# Contacts between a two-helix binding face and the active-site edge of a TlpA family protein

## The target and its site

The target is a TlpA disulfide reductase family protein from Mycobacteriales, possibly a single domain of it. Proteins of this family share the thioredoxin fold and carry a CxxC motif, here C38 to C41, that handles disulfide chemistry.

Target sequence: MPTLSGVMARCLGSSQPVDVGAAVAGAPTLLNLWASWCAPCREEMPVLDAYTDTPGAVRVIGVDVRDRPSSAAALVRDLNIGYPSFTDADAVAGALRAPQLLPLSYLVDTDGSVRRLPMQVLRDVDEVTETVAAALGERQRP

The site is made mostly of loops. At one end lie W37, C38, A39 and P40, with R66 and R68 close by. The middle is the stretch from P99 to L104, and the far end runs from R116 to R123. The surface is therefore mixed: an exposed tryptophan, several nonpolar side chains, free backbone groups and a scatter of arginines.

The binder is a minibinder of 94 residues that meets this site with its first two helices.

Starting design: DEEFESEEEKELLAIEIYEIFSELIEAELEEKGLDEEIERKMFTILTATSYYVLEHSRNPEEVIKLFLQYLQKYGEENGLDFPFKDWYEKIKAQ

Backbone model:
């Protein structure tokens, strides 16, 4: 059930829009909505970056909303974030029907299903891992 | 004062209050002609307050008061005369 197919956004540092549904296809993806002015977002972004280095981490893509691309680029550089972000990506937040409160994280599974993760600031890699696993339903079979 | 029955209930109220305050802030800044830098700082405080509320609040009344307290403090620090009392009444009516 595609919710992101046909939604266009640009990657940070690029002027070429891409189809977001195509970009998240093929692997489970954590979409992290953020803005450069958002203090709690700035706190969790390095944690997400560290998470991407762990075995079994799902793909992480940032979604920069209600922000200037130049400010977003500066923050990614200042925090040395290695995972990609969509910039000027309010259309993605609209397609997710995301509330305006930031940060928010959504998990897109390979079948196109989308879930909002519990609203919290992710403070360490274990917390990210546990939250993602719960959303994917990676529990042992009952 | 009634406490929240679940974390989901607290999340939904925090979202609702955040969106109400964001609309009130935008309307007031548009009316006063205030610049983007002040808007950004107000939303920074609203965002930070939202997660403080999610971590510490026990009931709906406390959520509303914490949002107002931090927004009022920031407005006063920047010489802004926002109608915080009227905002409280509007939110309580909802």
């Amino acid at each position: 059930m595609p919710t992101l197919s046909g939604v266009m956004a640009r990657c940070l540092g690029s002027s070429q829009p891409v189809d977001v549904g195509a970009a998240v296809a093929g692997a489970p993806t954590l979409l992290n909505l953020w803005a450069s002015w958002c203090a709690p977002c700035r706190e969790e972004m390095p944690v997400l970056d560290a998470y991407t280095d762990t075995p079994g981490a799902v793909r992480v893509i940032g979604v920069d909303v209600r922000d200037r691309p130049s400010s977003a680029a500066a923050l990614v550089r200042d925090l040395n974030i290695g995972y990609p972000s969509f910039t000027d990506a309010d259309a993605v937040a609209g397609a997710l029907r995301a509330p305006q409160l930031l940060p928010l994280s959504y998990l897109v599974d390979t079948d196109g299903s989308v879930r909002r993760l519990p609203m919290q600031v992710l403070r360490d890699v274990d917390e990210v891992t546990e939250t993602v696993a719960a959303a994917l339903g990676e529990r042992q079979r009952p | 004062d009634e406490e929240f029955e679940s974390e989901e209930e607290k999340e939904l109220l925090a979202i609702e209050i955040y969106e109400i305050f964001s609309e009130l802030i935008e309307a007031e800044l548009e009316e006063k002609g205030l610049d983007e830098e002040i808007e950004r700082k107000m939303f920074t405080i609203l965002t930070a307050t939202s997660y403080y509320v999610l971590e510490h609040s026990r009931n709906p009344e406390e959520v509303i008061k914490l949002f107002l307290q931090y927004l009022q403090k920031y407005g006063e620090e920047n010489g802004l005369d926002f109608p915080f009392k009227d905002w409280y009444e509007k939110i309580k009516a909802q």

On helix 1, the binder's E11 forms a salt bridge with the target's R116 and hydrogen-bonds to the backbone of M119, I15 rests on P99 and M119, Y18 covers Q100 and L101, and S22 hydrogen-bonds to Q100. On helix 2, E36 pairs with R68, R40 and F43 lie against W37, and T44 hydrogen-bonds to the W37 backbone. Further along, T47 touches C38, P40 and L102, S50 meets L101, Y51 spans P40 to V121, L54 reaches M119, and E55 pairs with R123.

Nothing here is measured: the structures are modelled, and the effects on binding are predicted from those modelled interfaces. Each mutant is compared with the reference, the best design so far, which at first is the starting design.

## The arginines R68 and R116

The first mutant combines A14Y on helix 1 with E36W on helix 2, and the result is a large predicted loss. In the reference, A14 makes only slight contact with L101, while E36 holds a salt bridge with R68. The model cannot place the mutant with confidence, so its new contacts are unknown. Tryptophan has no charge to offer R68, which may contribute, though the two swaps are not separated.

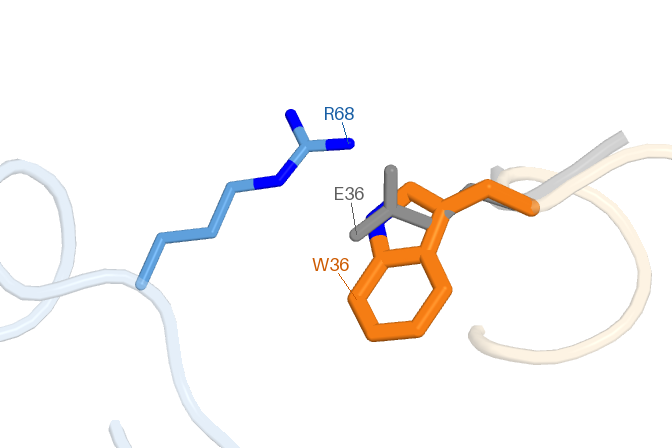
Close-up of E36W beside the target's R68, with the old side chain in gray, the new one in orange and the target in blue. Throughout, dashed lines are the polar contacts of just the one model drawn; the description keeps to bonds found in a majority of the models.

E11Q, E19K and A48V come together in the next mutant, for a predicted loss that is plain rather than large. E11 is the binder residue that pairs with R116 and also touches M119; E19 and A48 sit at the margins, near P99 and Q100 and near P40. Glutamine is close to glutamate in size but neutral, so losing the charge opposite R116 is a likely factor. The placement is again uncertain, and any of the three could be responsible.

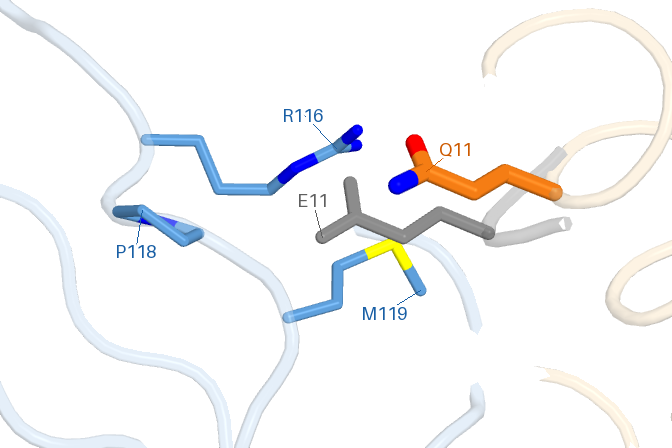
Close-up of E11Q near the target's R116, P118 and M119.

## W37 and the loop from L101 to P103

With F43I and S50Y, both on helix 2, the mutant shows a large predicted loss. F43 lies against the target's W37 and S50 against L101. Isoleucine keeps position 43 nonpolar but gives up the aromatic ring, while tyrosine puts a much larger side chain where a small serine fitted. Crowding at L101 is one plausible cause, but no reliable pose exists to confirm it.

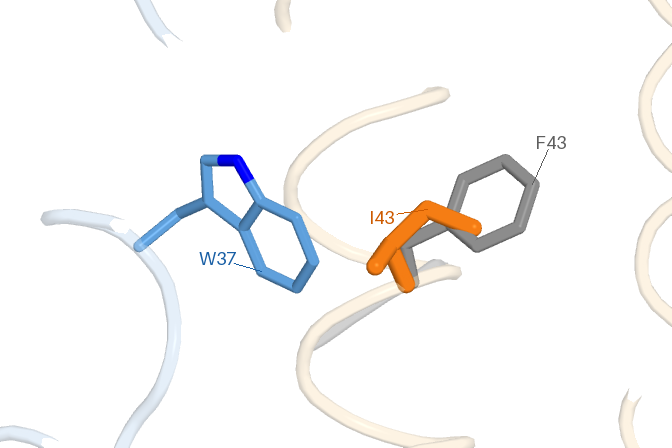
Close-up of F43I, laid onto the pose of the earlier design, with the target's W37.

Another mutant carries E11D, Y18W and Y51P, and again the predicted loss is large. Y51 is the broadest contact on helix 2, touching P40, L102, P103, Q120 and V121 and hydrogen-bonding to the P103 backbone. Proline has no such side chain and tends to break helices, so Y51P is the most suspect of the three. Still, E11D shortens the partner of R116 and Y18W enlarges the residue over Q100 and L101, and the modelled placement is too unsure to divide the blame.

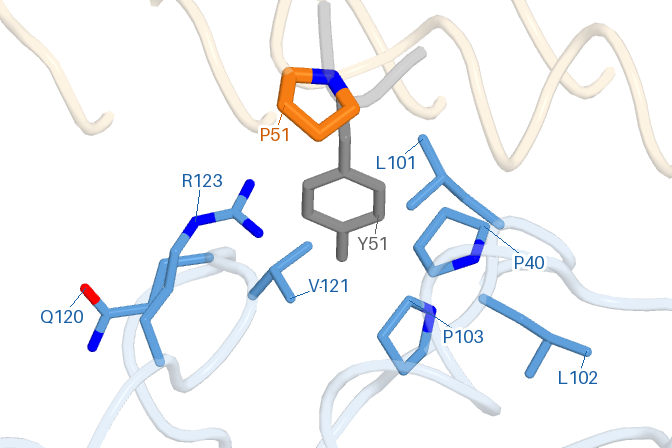
Close-up of Y51P, laid onto the pose of the earlier design, with the target's P40, L101, L102, P103, Q120, V121 and R123.

## Both helices against the loops

E11N, E19Y and E36R together bring a large predicted loss. The reference uses E11 and E36 to pair with R116 and R68, while E19 only brushes P99 and Q100. Asparagine is neutral, and arginine at position 36 would set positive charge against the positive R68. Lost or reversed charge pairing is a reasonable inference, although the mutant has no dependable pose and E19Y may matter too.

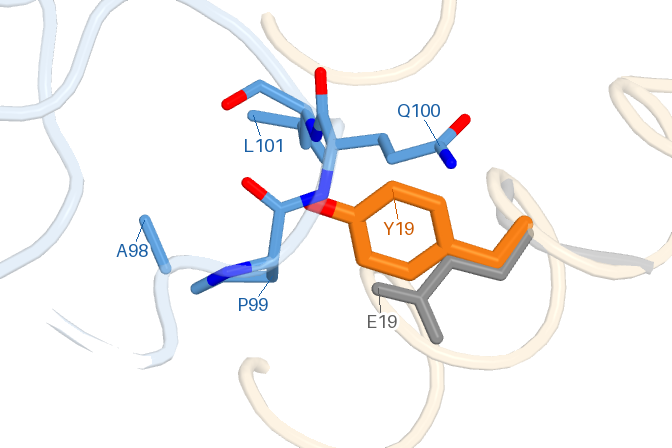
Close-up of E19Y, laid onto the pose of the earlier design, with the target's A98, P99, Q100 and L101.

R40L and T47Y, one helical turn apart and more on helix 2, make a mutant with a large predicted loss. R40 lies along W37; T47 is a small residue in contact with C38, P40 and L102. Tyrosine is far bulkier than threonine and may not fit there, while leucine removes the charge at position 40. The model settles on no clear arrangement, so the two effects stay entangled.

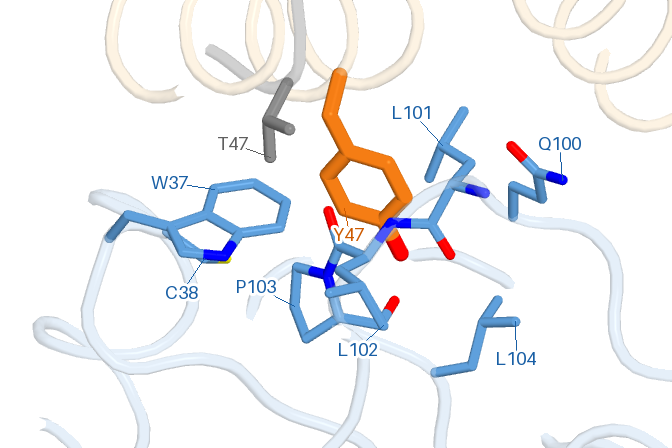
Close-up of T47Y, laid onto the pose of the earlier design, with the target's W37, C38, Q100, L101, L102, P103 and L104.

For E11W, F43T and L54V, the outcome is likewise a large predicted loss. The swaps touch three places at once: E11 at R116 and M119, F43 at W37, and L54 at M119. Tryptophan cannot pair with R116, threonine is smaller and more polar than phenylalanine, and valine is slightly shorter than leucine. A weaker fit at several points would agree with the result, but the pose is not trustworthy enough to show it.

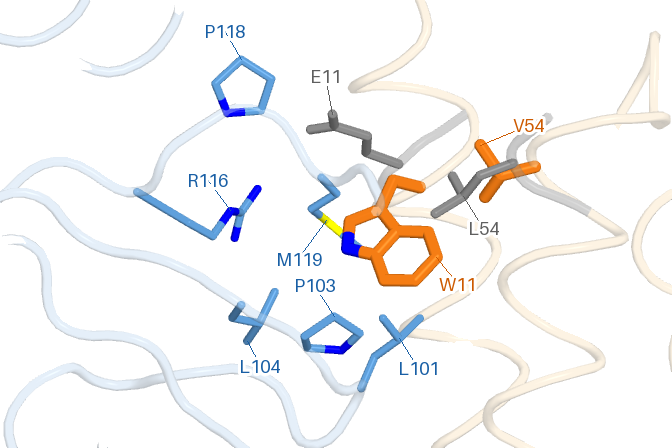
Close-up of E11W and L54V, laid onto the pose of the earlier design, with the target's L101, P103, L104, R116, P118 and M119.

The mutant with F43I, T47G and Y51Q, all on helix 2, also takes a large predicted loss. These residues cover W37, then C38, P40 and L102, then the stretch from P40 to V121. Glycine has no side chain to fill its place, and glutamine lacks the aromatic ring of tyrosine. Lost nonpolar surface is the simplest reading, with no confident placement to test it and no way to rank the three.

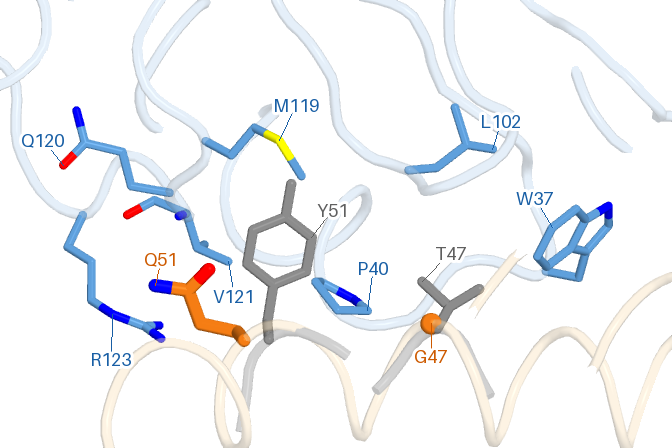
Close-up of Y51Q and T47G, laid onto the pose of the earlier design, with the target's W37, P40, L102, M119, Q120, V121 and R123.

## Helix 2 beside W37 and A39, and helix 1 beside Q100

T44S and E55K, both on helix 2, form a mutant with a large predicted gain, and it becomes the new reference. T44 hydrogen-bonds to the W37 backbone; S44 keeps that bond and adds one to the backbone of A39. The smaller serine may simply sit more easily there. E55K is harder to read, since it gives up a salt bridge with R123 and leaves a lysine near that arginine. Y51 also gains contact with M119. The contacts do not explain why E55K is tolerated, or whether it helps.

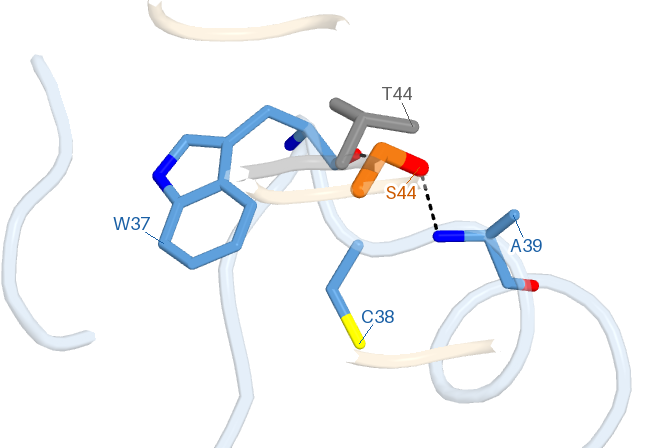
Close-up of T44S beside the target's W37, C38 and A39.

Against this reference, I25V and T47A give a large predicted loss. I25, on helix 1, has no steady contact with the target, whereas T47 touches P40 and L102. Alanine is smaller and would leave less side chain against those two residues, which could account for part of the drop. The mutant's pose is unclear, and a contribution from I25V cannot be excluded.

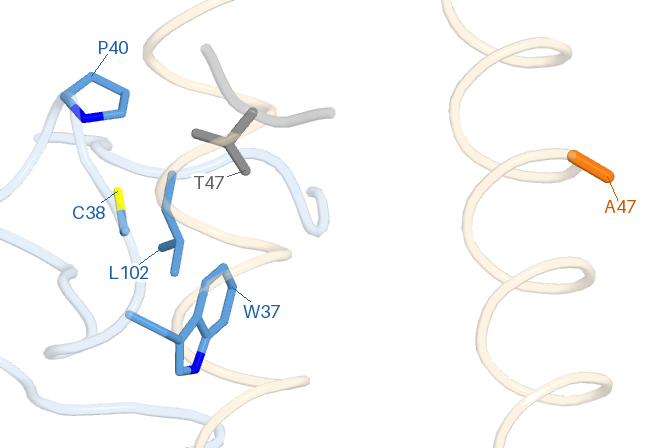
Close-up of T47A, laid onto the pose of the earlier design, with the target's W37, C38, P40 and L102.

S22D, on helix 1, is paired with G75L, on helix 3 and away from the target, and the mutant suffers a large predicted loss. S22 hydrogen-bonds to Q100. Aspartate could in principle do the same, but it is larger and charged, which may suit this spot less well. G75L might instead disturb the binder itself, and with no confident pose the question stays open.

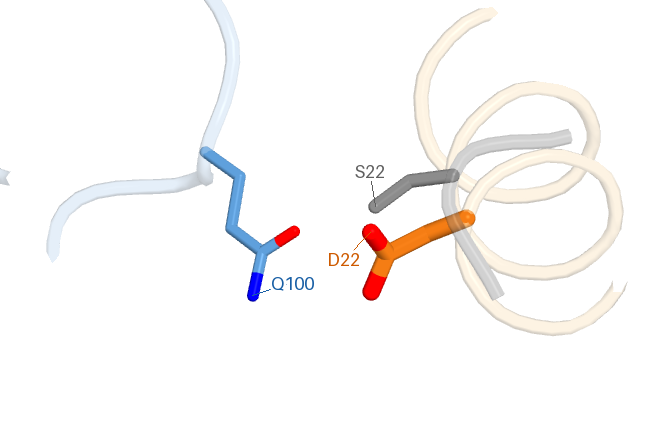
Close-up of S22D, laid onto the pose of the earlier design, with the target's Q100.

## The backbone and ring of W37

Y18F and S44D produce a large predicted loss, and here the model does offer a readable interface. F18 keeps the contacts of Y18 with Q100 and L101. D44 keeps the hydrogen bond to the A39 backbone but loses the one to W37. That lost bond is the visible difference and a likely part of the cause, though it looks small beside the size of the drop.

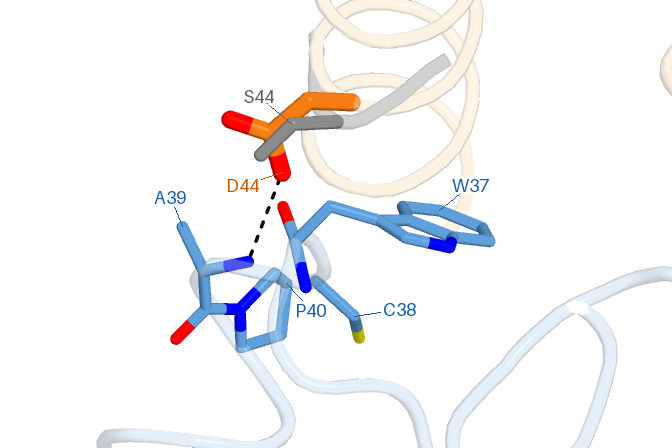
Close-up of S44D beside the target's W37, C38, A39 and P40.

When E11G and R40L are combined, the predicted loss is large once more. Glycine removes everything E11 does at R116 and M119. R40 rests on W37 but also sits near R68, a like charge, so leucine might have been expected to bring some relief. Losing the charge pair at R116 is the more probable fault, but the modelled pose is too uncertain to separate the swaps.

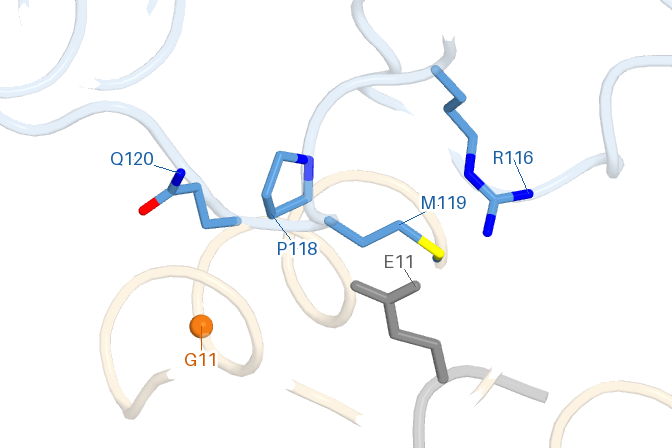
Close-up of E11G, laid onto the pose of the earlier design, with the target's R116, P118, M119 and Q120.

The mutant with I17M, R40K and F43L earns a predicted gain of moderate size and replaces the reference. K40 still lies against W37 and now hydrogen-bonds to the R66 backbone, while the R40 contact with like-charged R68 is no longer present. L43 keeps its contact with W37 without an aromatic ring. M17 has no steady target contact, and E19 gains one with Q100. The new bond from K40 is a plausible source of the gain, shared in unknown measure with the other swaps.

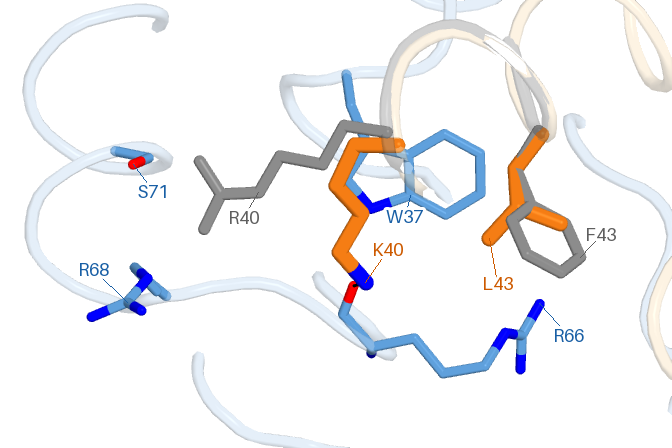
Close-up of R40K and F43L beside the target's W37, R66, R68 and S71.

## The surface formed by C38, P40 and L102

E7Q, on helix 1, and T47M, on helix 2, together yield another predicted gain, again plain rather than large, and both enter the reference. T47 touches C38 and P40; M47 reaches W37, C38, P40, L101 and L102. Q7 only grazes M119. In exchange, E19 loses its contacts with Q100 and S44 no longer rests on W37. A longer, flexible, nonpolar side chain suits this nonpolar surface, which probably outweighs what is given up.

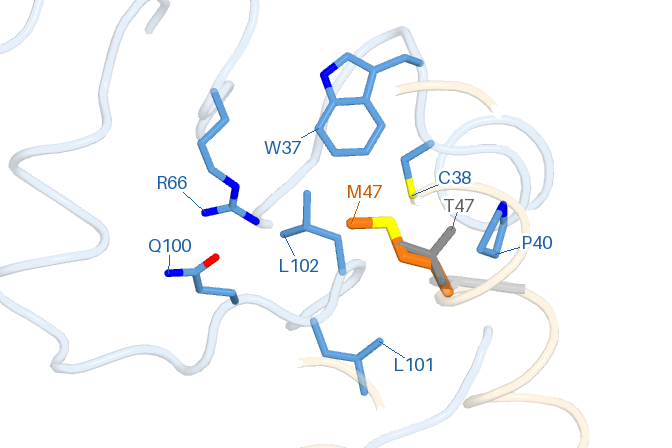
Close-up of T47M beside the target's W37, C38, P40, R66, Q100, L101 and L102.

E11D, I15M and K55D lead to a large predicted loss. E11 still serves R116 and M119, and I15 still covers P99 and M119. Aspartate keeps the charge at position 11 but is shorter, so it may not reach as well. K55D puts a negative charge back near R123, yet the mutant does not benefit overall. Its pose is not reliable, and the three swaps cannot be told apart.

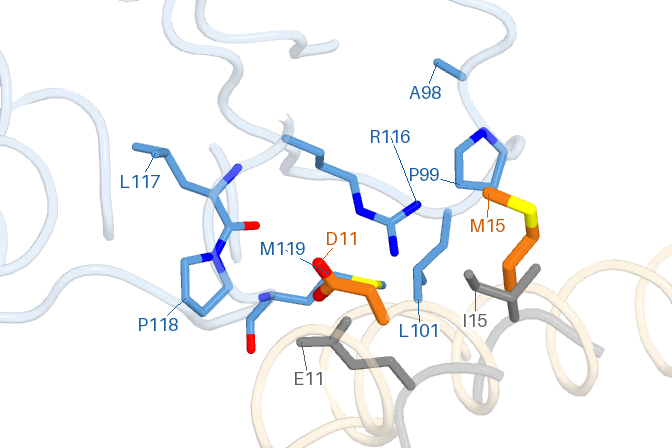
Close-up of I15M and E11D, laid onto the pose of the earlier design, with the target's A98, P99, L101, R116, L117, P118 and M119.

In the mutant with I15L and M47A, the predicted loss is large. M47 is in contact with five target residues, and alanine is too short to cover them all. I15L changes only the shape of a nonpolar side chain over P99 and M119. Lost surface at position 47 is the likelier reason, although the mutant lacks a confident pose and I15L is not cleared.

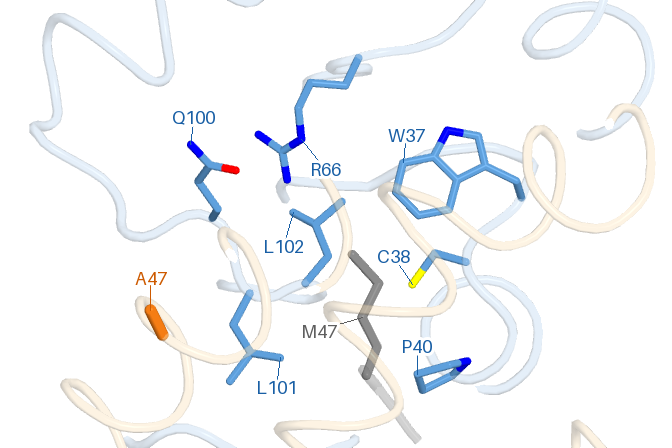
Close-up of M47A, laid onto the pose of the earlier design, with the target's W37, C38, P40, R66, Q100, L101 and L102.

## The best design

The best design is the reference that holds E7Q, I17M, R40K, F43L, T44S, T47M and E55K. Its predicted gain over the starting design is large, and its modelled interface is confident.

Final design: DEEFESQEEKELLAIEMYEIFSELIEAELEEKGLDEEIEKKMLSILMATSYYVLKHSRNPEEVIKLFLQYLQKYGEENGLDFPFKDWYEKIKAQ

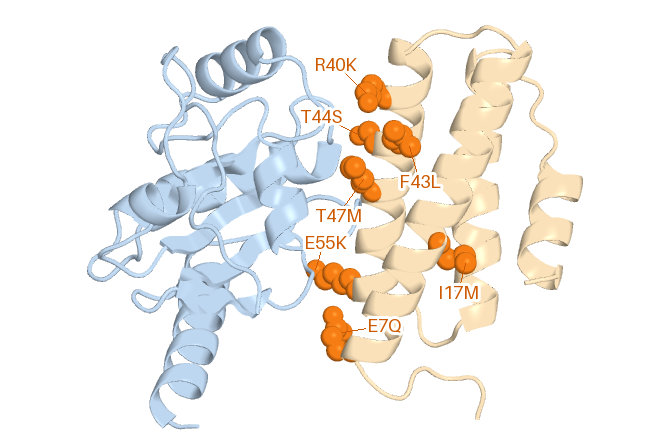
The whole final complex, with the target in pale blue, the binder in pale orange and the side chains that differ from the start as orange spheres.

## What this target wants from a binder

Every mutant here carries at least two swaps, so these lessons are what the predictions favor, not isolated effects.

At R116 and M119, they favor glutamate at position 11. Glutamine, asparagine, aspartate, glycine and tryptophan all appear there only in losing mutants, which suggests that both the charge and the length matter. Glutamate at position 36, opposite R68, looks similar: neither tryptophan nor arginine appears in a mutant that gains.

Around W37, the favored set is lysine at 40, leucine at 43 and serine at 44. Leucine at 40, isoleucine or threonine at 43 and aspartate at 44 occur only in losses. An aromatic ring at 43 is evidently not essential, and a small hydroxyl side chain at 44 can bond to the backbone of W37 and A39.

Over C38, P40, L101 and L102, position 47 favors a long, flexible, nonpolar residue. Methionine is in a gaining mutant, while glycine and alanine may be too small and tyrosine too bulky. Next to it, tyrosine at 51 is worth keeping for its wide contact and its bond to the P103 backbone, as proline and glutamine both come with losses. On helix 1, isoleucine at 15 and serine at 22 are also safer left alone.

Position 55 calls for caution. Lysine there is part of the largest gain despite sitting near R123, so a salt bridge to that arginine does not seem to be required, but the contacts give no reason to seek out like charges. In general, the predictions advise against removing charge opposite R68 and R116, shrinking the nonpolar contacts over C38 to L102, or forcing bulk into places held by small residues.